The starting design is a nanobody that sits against the strands and a neighboring helix of CmtR, a bacterial helix-turn-helix transcriptional regulator.

Target sequence: MANQSIPLDRIFQALSDPTRRAVVERLTLGPASVSELARPFSMALPSFSQHLSVLEESGLVVSRKTGRVRTYALETETLAGAQDWLQLQRDKWTRRLDQLDNYLWQMKET

Starting nanobody: EVQLVESGGGVVQPGGSLRLSCVASRISDDIDAMAWYRQTPGNQRDWLATIRSNGREVYADSVKGRFTVSRDNAKNTVYLQMNSLRPEDTALYYCRDKFEGYWGQGTLVTVSS

Residues are numbered sequentially along each chain, without an antibody scheme. In the binder's CDR3 loop, Phe99 lies across the target's strands, Asp97 and Glu100 pair with target Arg64, and Arg96 and Lys98 meet the acidic patch of target Glu75 and Glu77. CDR1 reaches target Lys65 and Arg70, and CDR2 reaches target Glu57. All structures here are predictions, and every outcome is computed from their interfaces rather than measured.

Each design mutates the best so far, called the incumbent, and replaces it only by ranking better.

## Positions 29, 56 and 99

Binder Asp29 hydrogen-bonds to target Lys65 and Gly67, Arg56 pairs with target Glu57, and Phe99 covers the strands. What follows from mutating aspartate 29 to glutamine, arginine 56 to alanine and phenylalanine 99 to aspartate?

The design ranks worse and has no reliable placement. Trading a broad ring for a small charge is a plausible cause, though any of the mutations could contribute.

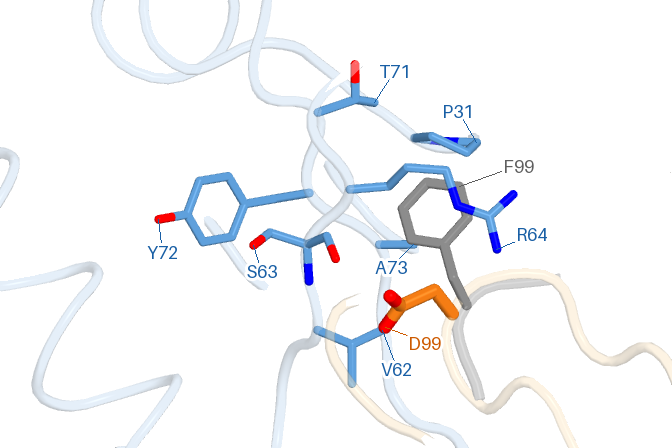
Phenylalanine 99 (gray) to aspartate (orange), overlaid on the earlier pose, with target Val62, Arg64 and Tyr72 (blue). Each close-up shows one of several predicted models, with close polar atoms joined by dashes; the text follows the consensus of the predictions, so the two can differ.

## Positions 28, 29 and 52

Binder Ser28 touches target Arg64, while Asp29 and Arg52 hydrogen-bond to the target's backbone. How about serine 28 to aspartate, aspartate 29 to glycine and arginine 52 to lysine?

The calculation disfavors this and leaves the pose uncertain. Glycine may loosen CDR1, and lysine may not reproduce arginine's hydrogen bonding.

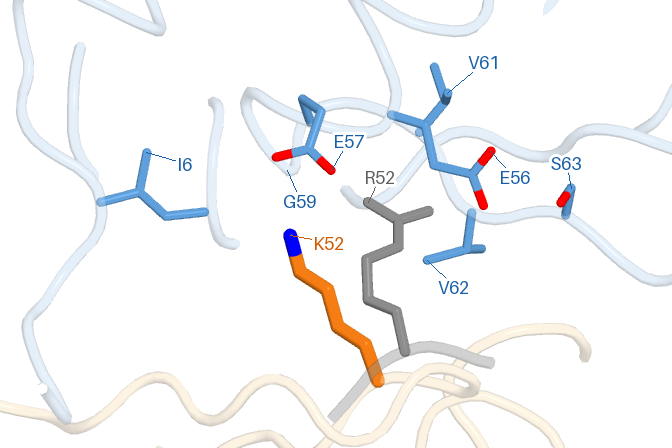
Arginine 52 to lysine, with target Glu56, Glu57 and Val61.

## Aromatics in CDR1

Binder Ser28 and Asp29 meet target Arg64, Lys65 and Gly67, and Asp32 grazes target Ser63. Does this surface suit serine 28 to tryptophan, aspartate 29 to tyrosine and aspartate 32 to tyrosine?

The combination is predicted to be damaging. No dependable complex emerges, perhaps because the rings crowd a polar surface.

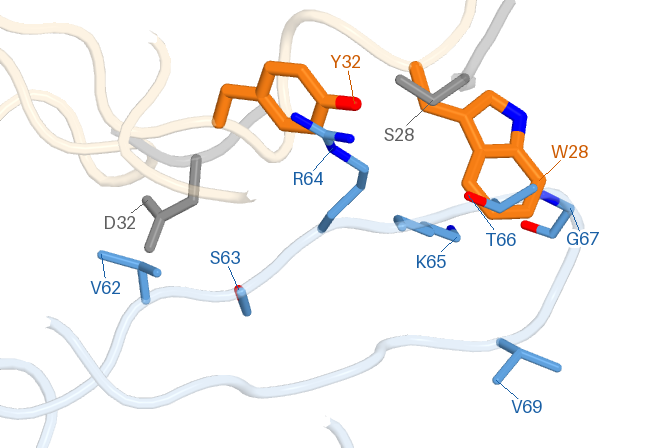
Aspartate 32 to tyrosine and serine 28 to tryptophan, overlaid on the earlier pose near target Ser63 and Arg64.

## Position 30

Binder Asp30 forms a salt bridge with target Arg70. What does mutating aspartate 30 to glutamate do?

It ranks better and becomes the incumbent. Glu30 keeps the bridge and also rests against target Lys65, suggesting that the extra methylene lets the same charge reach this basic patch more comfortably.

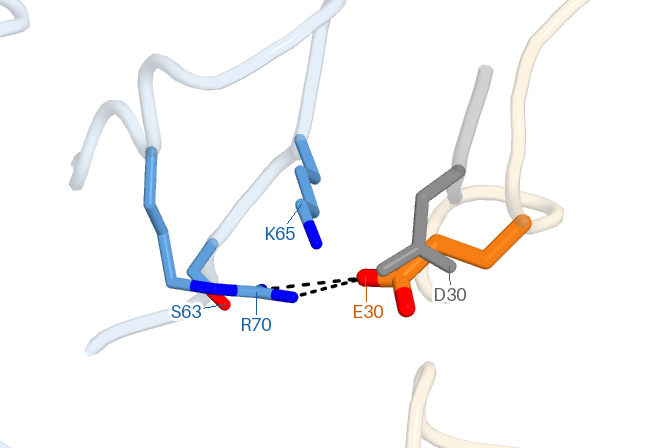
Aspartate 30 to glutamate, with target Lys65 and Arg70.

## Positions 29 and 33

Binder Asp29 now only brushes target Lys65 and Gly67, as Ala33 does target Val62. What comes of aspartate 29 to asparagine with alanine 33 to aspartate?

This ranks far worse, without a trustworthy pose. A carboxylate beside hydrophobic valine could be costly, but its effect is not isolated.

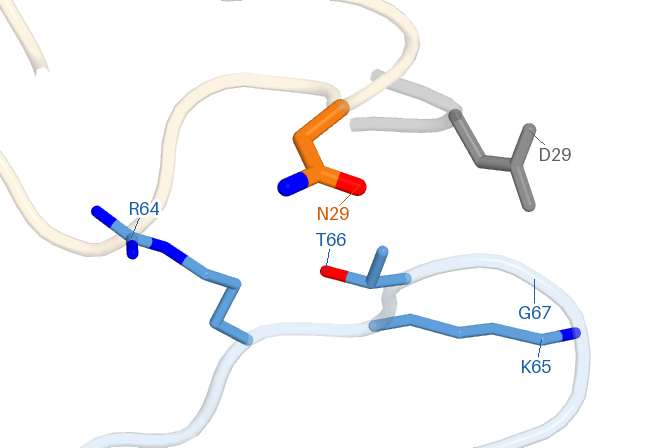
Aspartate 29 to asparagine, overlaid on the earlier pose near target Lys65 and Gly67.

## Positions 26 and 57

Neither Arg26 nor Glu57 of the binder holds a consistent target contact. Do arginine 26 to glutamate and glutamate 57 to phenylalanine matter?

The pair is disfavored by the calculation. Phe57 reaches target Asn3 and Gln4, while Glu26 stays unengaged. Binder Asp32 gains a hydrogen bond to target Ser63 but loses its bridge to target Arg64 and approaches target Glu56, a repulsion that may outweigh the gains.

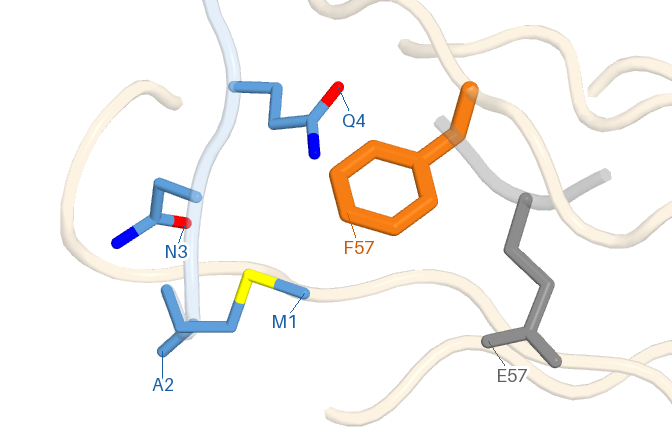
Glutamate 57 to phenylalanine, with target Asn3 and Gln4.

## Positions 29 and 59

Binder Asp29 lightly contacts target Lys65 and Gly67, and Tyr59 has no regular partner. How do aspartate 29 to tyrosine and tyrosine 59 to phenylalanine fare?

They rank worse, and the binder cannot be placed with confidence. The sparse original contacts do not explain why.

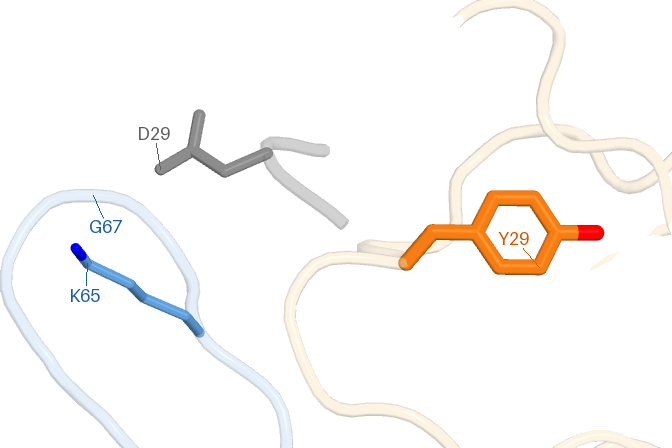
Aspartate 29 to tyrosine, overlaid on the earlier pose near target Lys65 and Gly67.

## Positions 29 and 99

Binder Asp29 sits at the interface's edge, while Phe99 spans target Val62 through Arg64, Thr71 and Ala73. What happens with aspartate 29 to serine and phenylalanine 99 to glycine?

The result is predicted to be severely damaging, with no settled pose. Glycine removes the ring and frees the backbone, probably depriving CDR3 of its anchor.

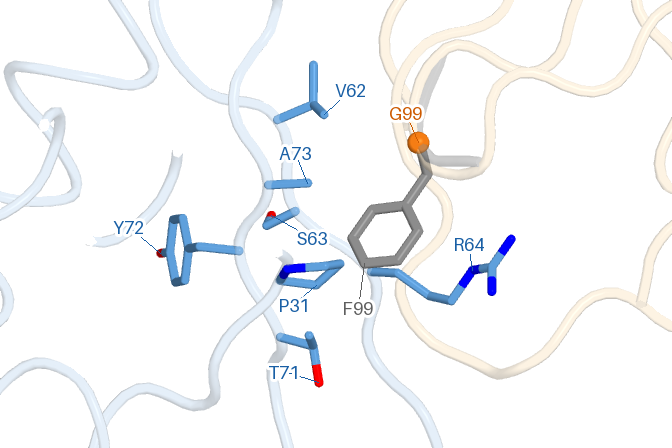
Phenylalanine 99 to glycine, overlaid on the earlier pose near target Val62, Arg64 and Ala73.

## Positions 52 and 54

Binder Arg52 skims target Glu56, Glu57 and Gly59, and Asn54 has no lasting contact. What if the charge moves, through arginine 52 to methionine and asparagine 54 to arginine?

The calculation favors this, and both mutations carry forward. Arg54 forms a salt bridge with target Glu56 and a hydrogen bond with target Tyr72, while Met52 makes only light contact. A better-placed charge may explain the gain, despite lying against positive target Arg70.

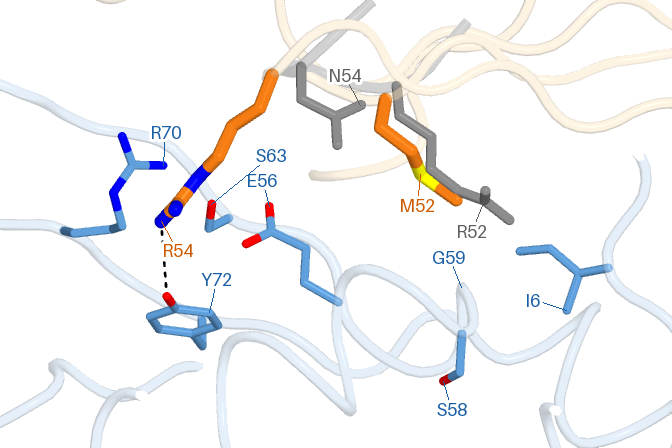
Arginine 52 to methionine and asparagine 54 to arginine, with target Glu56, Arg70 and Tyr72.

## Positions 53, 56 and 100

Binder Ser53 hydrogen-bonds to target Glu56 and Ser63, Arg56 contacts target Glu57 near target Arg10, and Glu100 pairs with target Arg64. Where do serine 53 to threonine, arginine 56 to serine and glutamate 100 to aspartate lead?

Together they are predicted to be advantageous, and all join the incumbent. Ser56 hydrogen-bonds to target Glu57, Thr53 makes only glancing contacts, and both Asp100 and Asp97 bridge to target Arg64. Relief of repulsion from target Arg10 may contribute.

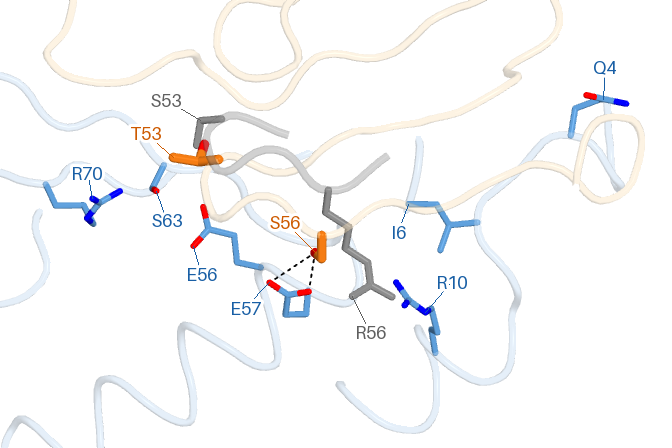
Arginine 56 to serine and serine 53 to threonine, with target Arg10, Glu56 and Glu57.

## Positions 29, 30 and 58

Binder Asp29 grazes target Lys65, Glu30 pairs with target Arg70, and Val58 leans on target Ile6. What of aspartate 29 to glutamate, glutamate 30 to isoleucine and valine 58 to aspartate?

The design ranks far worse. Glu29 remains peripheral, Ile30 loses the bridge, and Asp58 swaps hydrophobic contact for a salt bridge with target Arg10. That new pairing apparently cannot repay the losses.

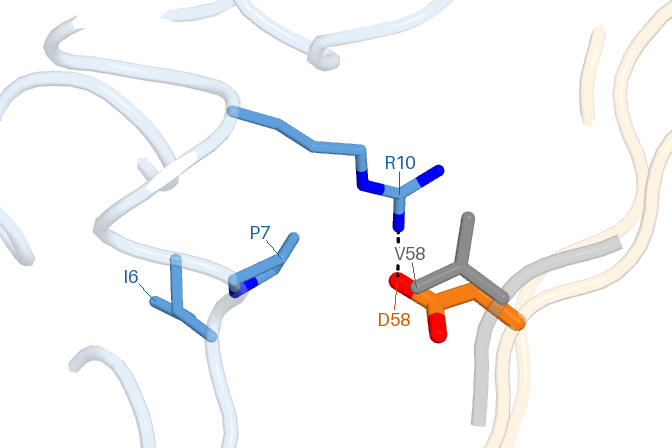
Valine 58 to aspartate, with target Ile6, Pro7 and Arg10.

## Positions 56, 58 and 99

Binder Ser56 bonds to target Glu57, Val58 meets target Ile6, and Phe99 covers the strands. How does the calculation treat serine 56 to histidine, valine 58 to glutamate and phenylalanine 99 to threonine?

It strongly disfavors them and finds no convincing arrangement. Lost hydrophobic surface at 58 and 99 is a reasonable suspect.

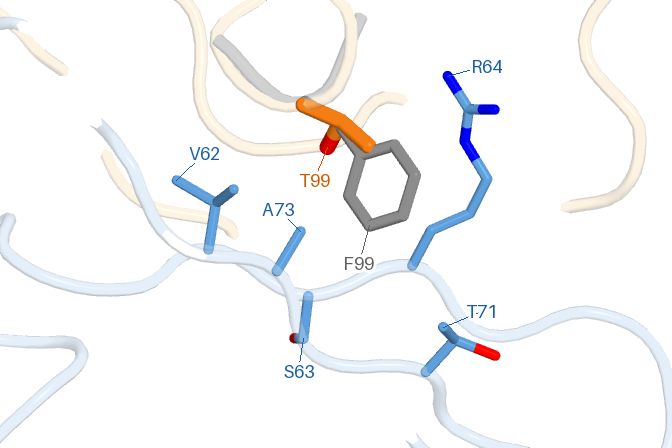
Phenylalanine 99 to threonine, overlaid on the earlier pose near target Val62, Arg64 and Thr71.

## Positions 29 and 98

Binder Asp29 brushes target Lys65, whereas Lys98 bridges target Glu75 and Glu77. What results from aspartate 29 to tryptophan and lysine 98 to valine?

These are predicted to be highly damaging, and the pose is unresolved. Valine cannot pair with the acidic patch, although the bulky tryptophan may share responsibility.

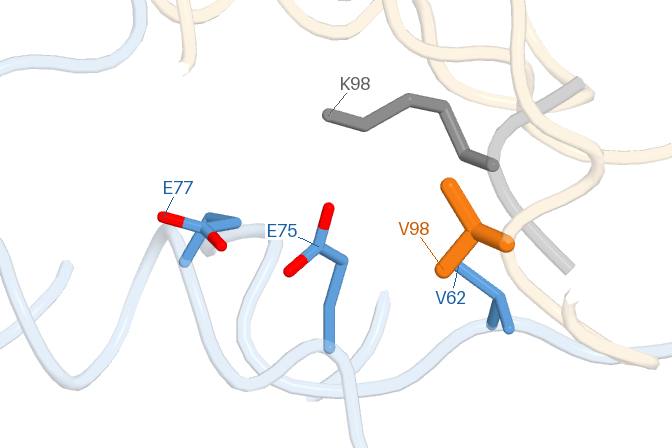
Lysine 98 to valine, with target Glu75 and Glu77.

## Position 100

Binder Asp100 shares target Arg64 with neighboring acids. What is the effect of aspartate 100 to valine alone?

It ranks worse. Val100 scarcely reaches the arginine and the salt bridge is gone, suggesting that this charge matters even with others nearby.

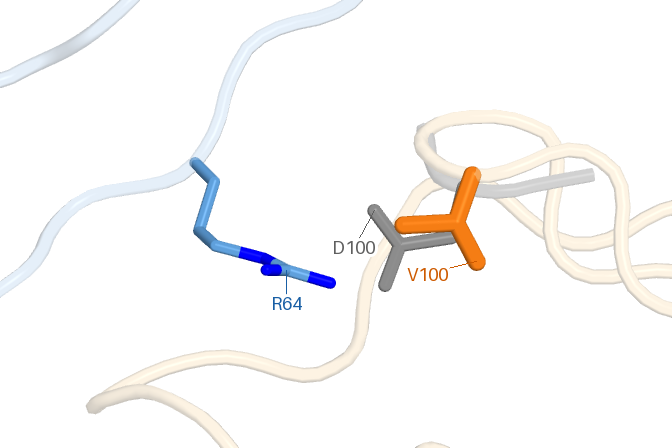
Aspartate 100 to valine, with target Arg64.

## Positions 58 and 99

Binder Val58 touches target Ile6, and Phe99 lies on the strands. How does the interface respond to valine 58 to leucine and phenylalanine 99 to tryptophan?

This design is favored and becomes the incumbent. The pose shifts, Leu58 settles against target Arg10, and Trp99 adds target Tyr72 to the old ring's contacts. Larger nonpolar side chains probably fill the interface more fully, though neither is tested alone.

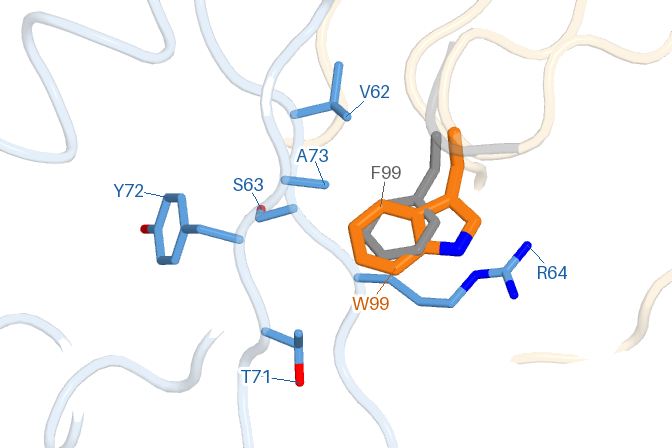
Phenylalanine 99 to tryptophan, with target Val62, Arg64 and Tyr72.

## Positions 26 and 99

Binder Arg26 now lies against target Arg64 despite their like charges, and Trp99 spans the strands. What do arginine 26 to tryptophan and tryptophan 99 to valine bring?

They rank far worse. In a shifted pose, Trp26 finds no stable partner and Val99 retains only target Arg64. Valine is likely too small to cover this surface.

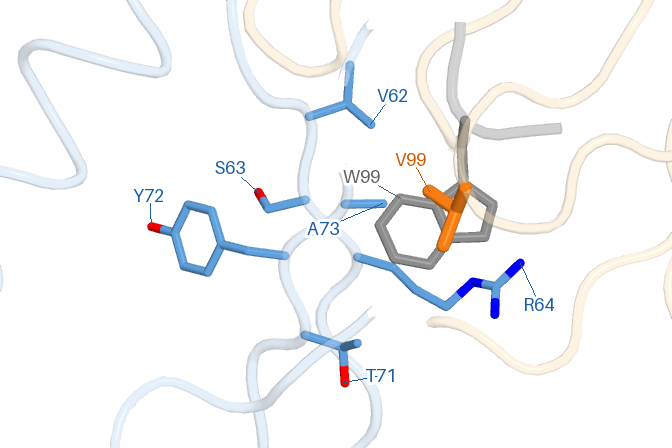
Tryptophan 99 to valine, with target Val62, Arg64 and Tyr72.

## Positions 54, 96 and 97

Binder Arg54 pairs with target Glu56 beside target Arg70, Arg96 pairs with target Glu77, and Asp97 skims target Arg64. What about arginine 54 to glutamate, arginine 96 to threonine and aspartate 97 to tyrosine?

The set is strongly disfavored, with no credible pose. Removing both arginines presumably leaves their acidic partners unmatched, and Glu54 may repel target Glu56.

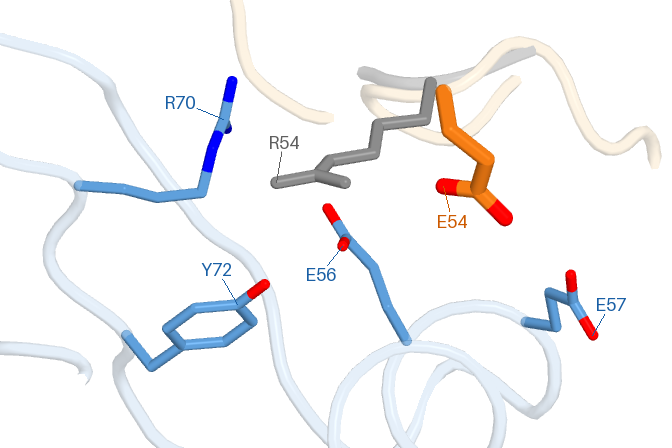
Arginine 54 to glutamate, overlaid on the earlier pose near target Glu56 and Arg70.

## What CmtR asks of a binder

The best design ranks far better than the start and has a confidently predicted interface. It carries Glu30, Met52, Thr53, Arg54, Ser56, Leu58, Trp99 and Asp100.

Its sequence: EVQLVESGGGVVQPGGSLRLSCVASRISDEIDAMAWYRQTPGNQRDWLATIMTRGSELYADSVKGRFTVSRDNAKNTVYLQMNSLRPEDTALYYCRDKWDGYWGQGTLVTVSS

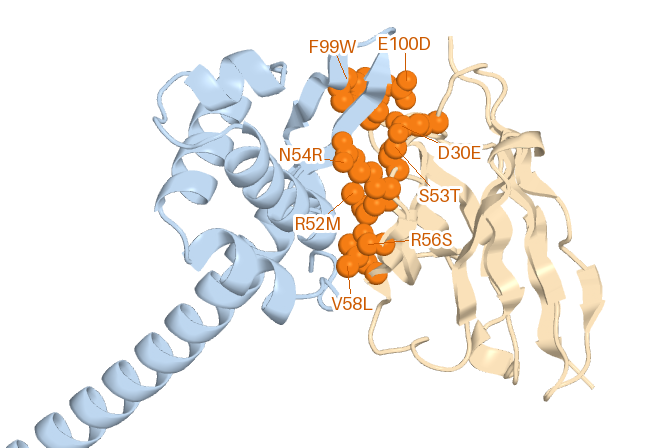
The final complex, with the target pale blue, the binder pale orange and side chains that differ from the start as orange spheres.

The predictions favor a large aromatic at binder position 99, lying across the target's strands and surrounded by complementary charges. Acids at 30 and 100 meet target Arg70 and Arg64, with glutamate preferred to aspartate at 30; only these positions are tested by single mutations. Basic residues at 96 and 98 serve target Glu75 and Glu77, and arginine at 54 serves target Glu56. Elsewhere in CDR2, the favored designs come to carry a small neutral residue at 56 and a hydrophobic one at 58.

The predictions argue against shrinking position 99, stripping or reversing the paired charges, and placing acids at 33 or 58 beside nonpolar target residues. Every design that changes binder Asp29 also ranks worse, but always alongside other mutations, so keeping it is a precaution rather than a demonstrated need.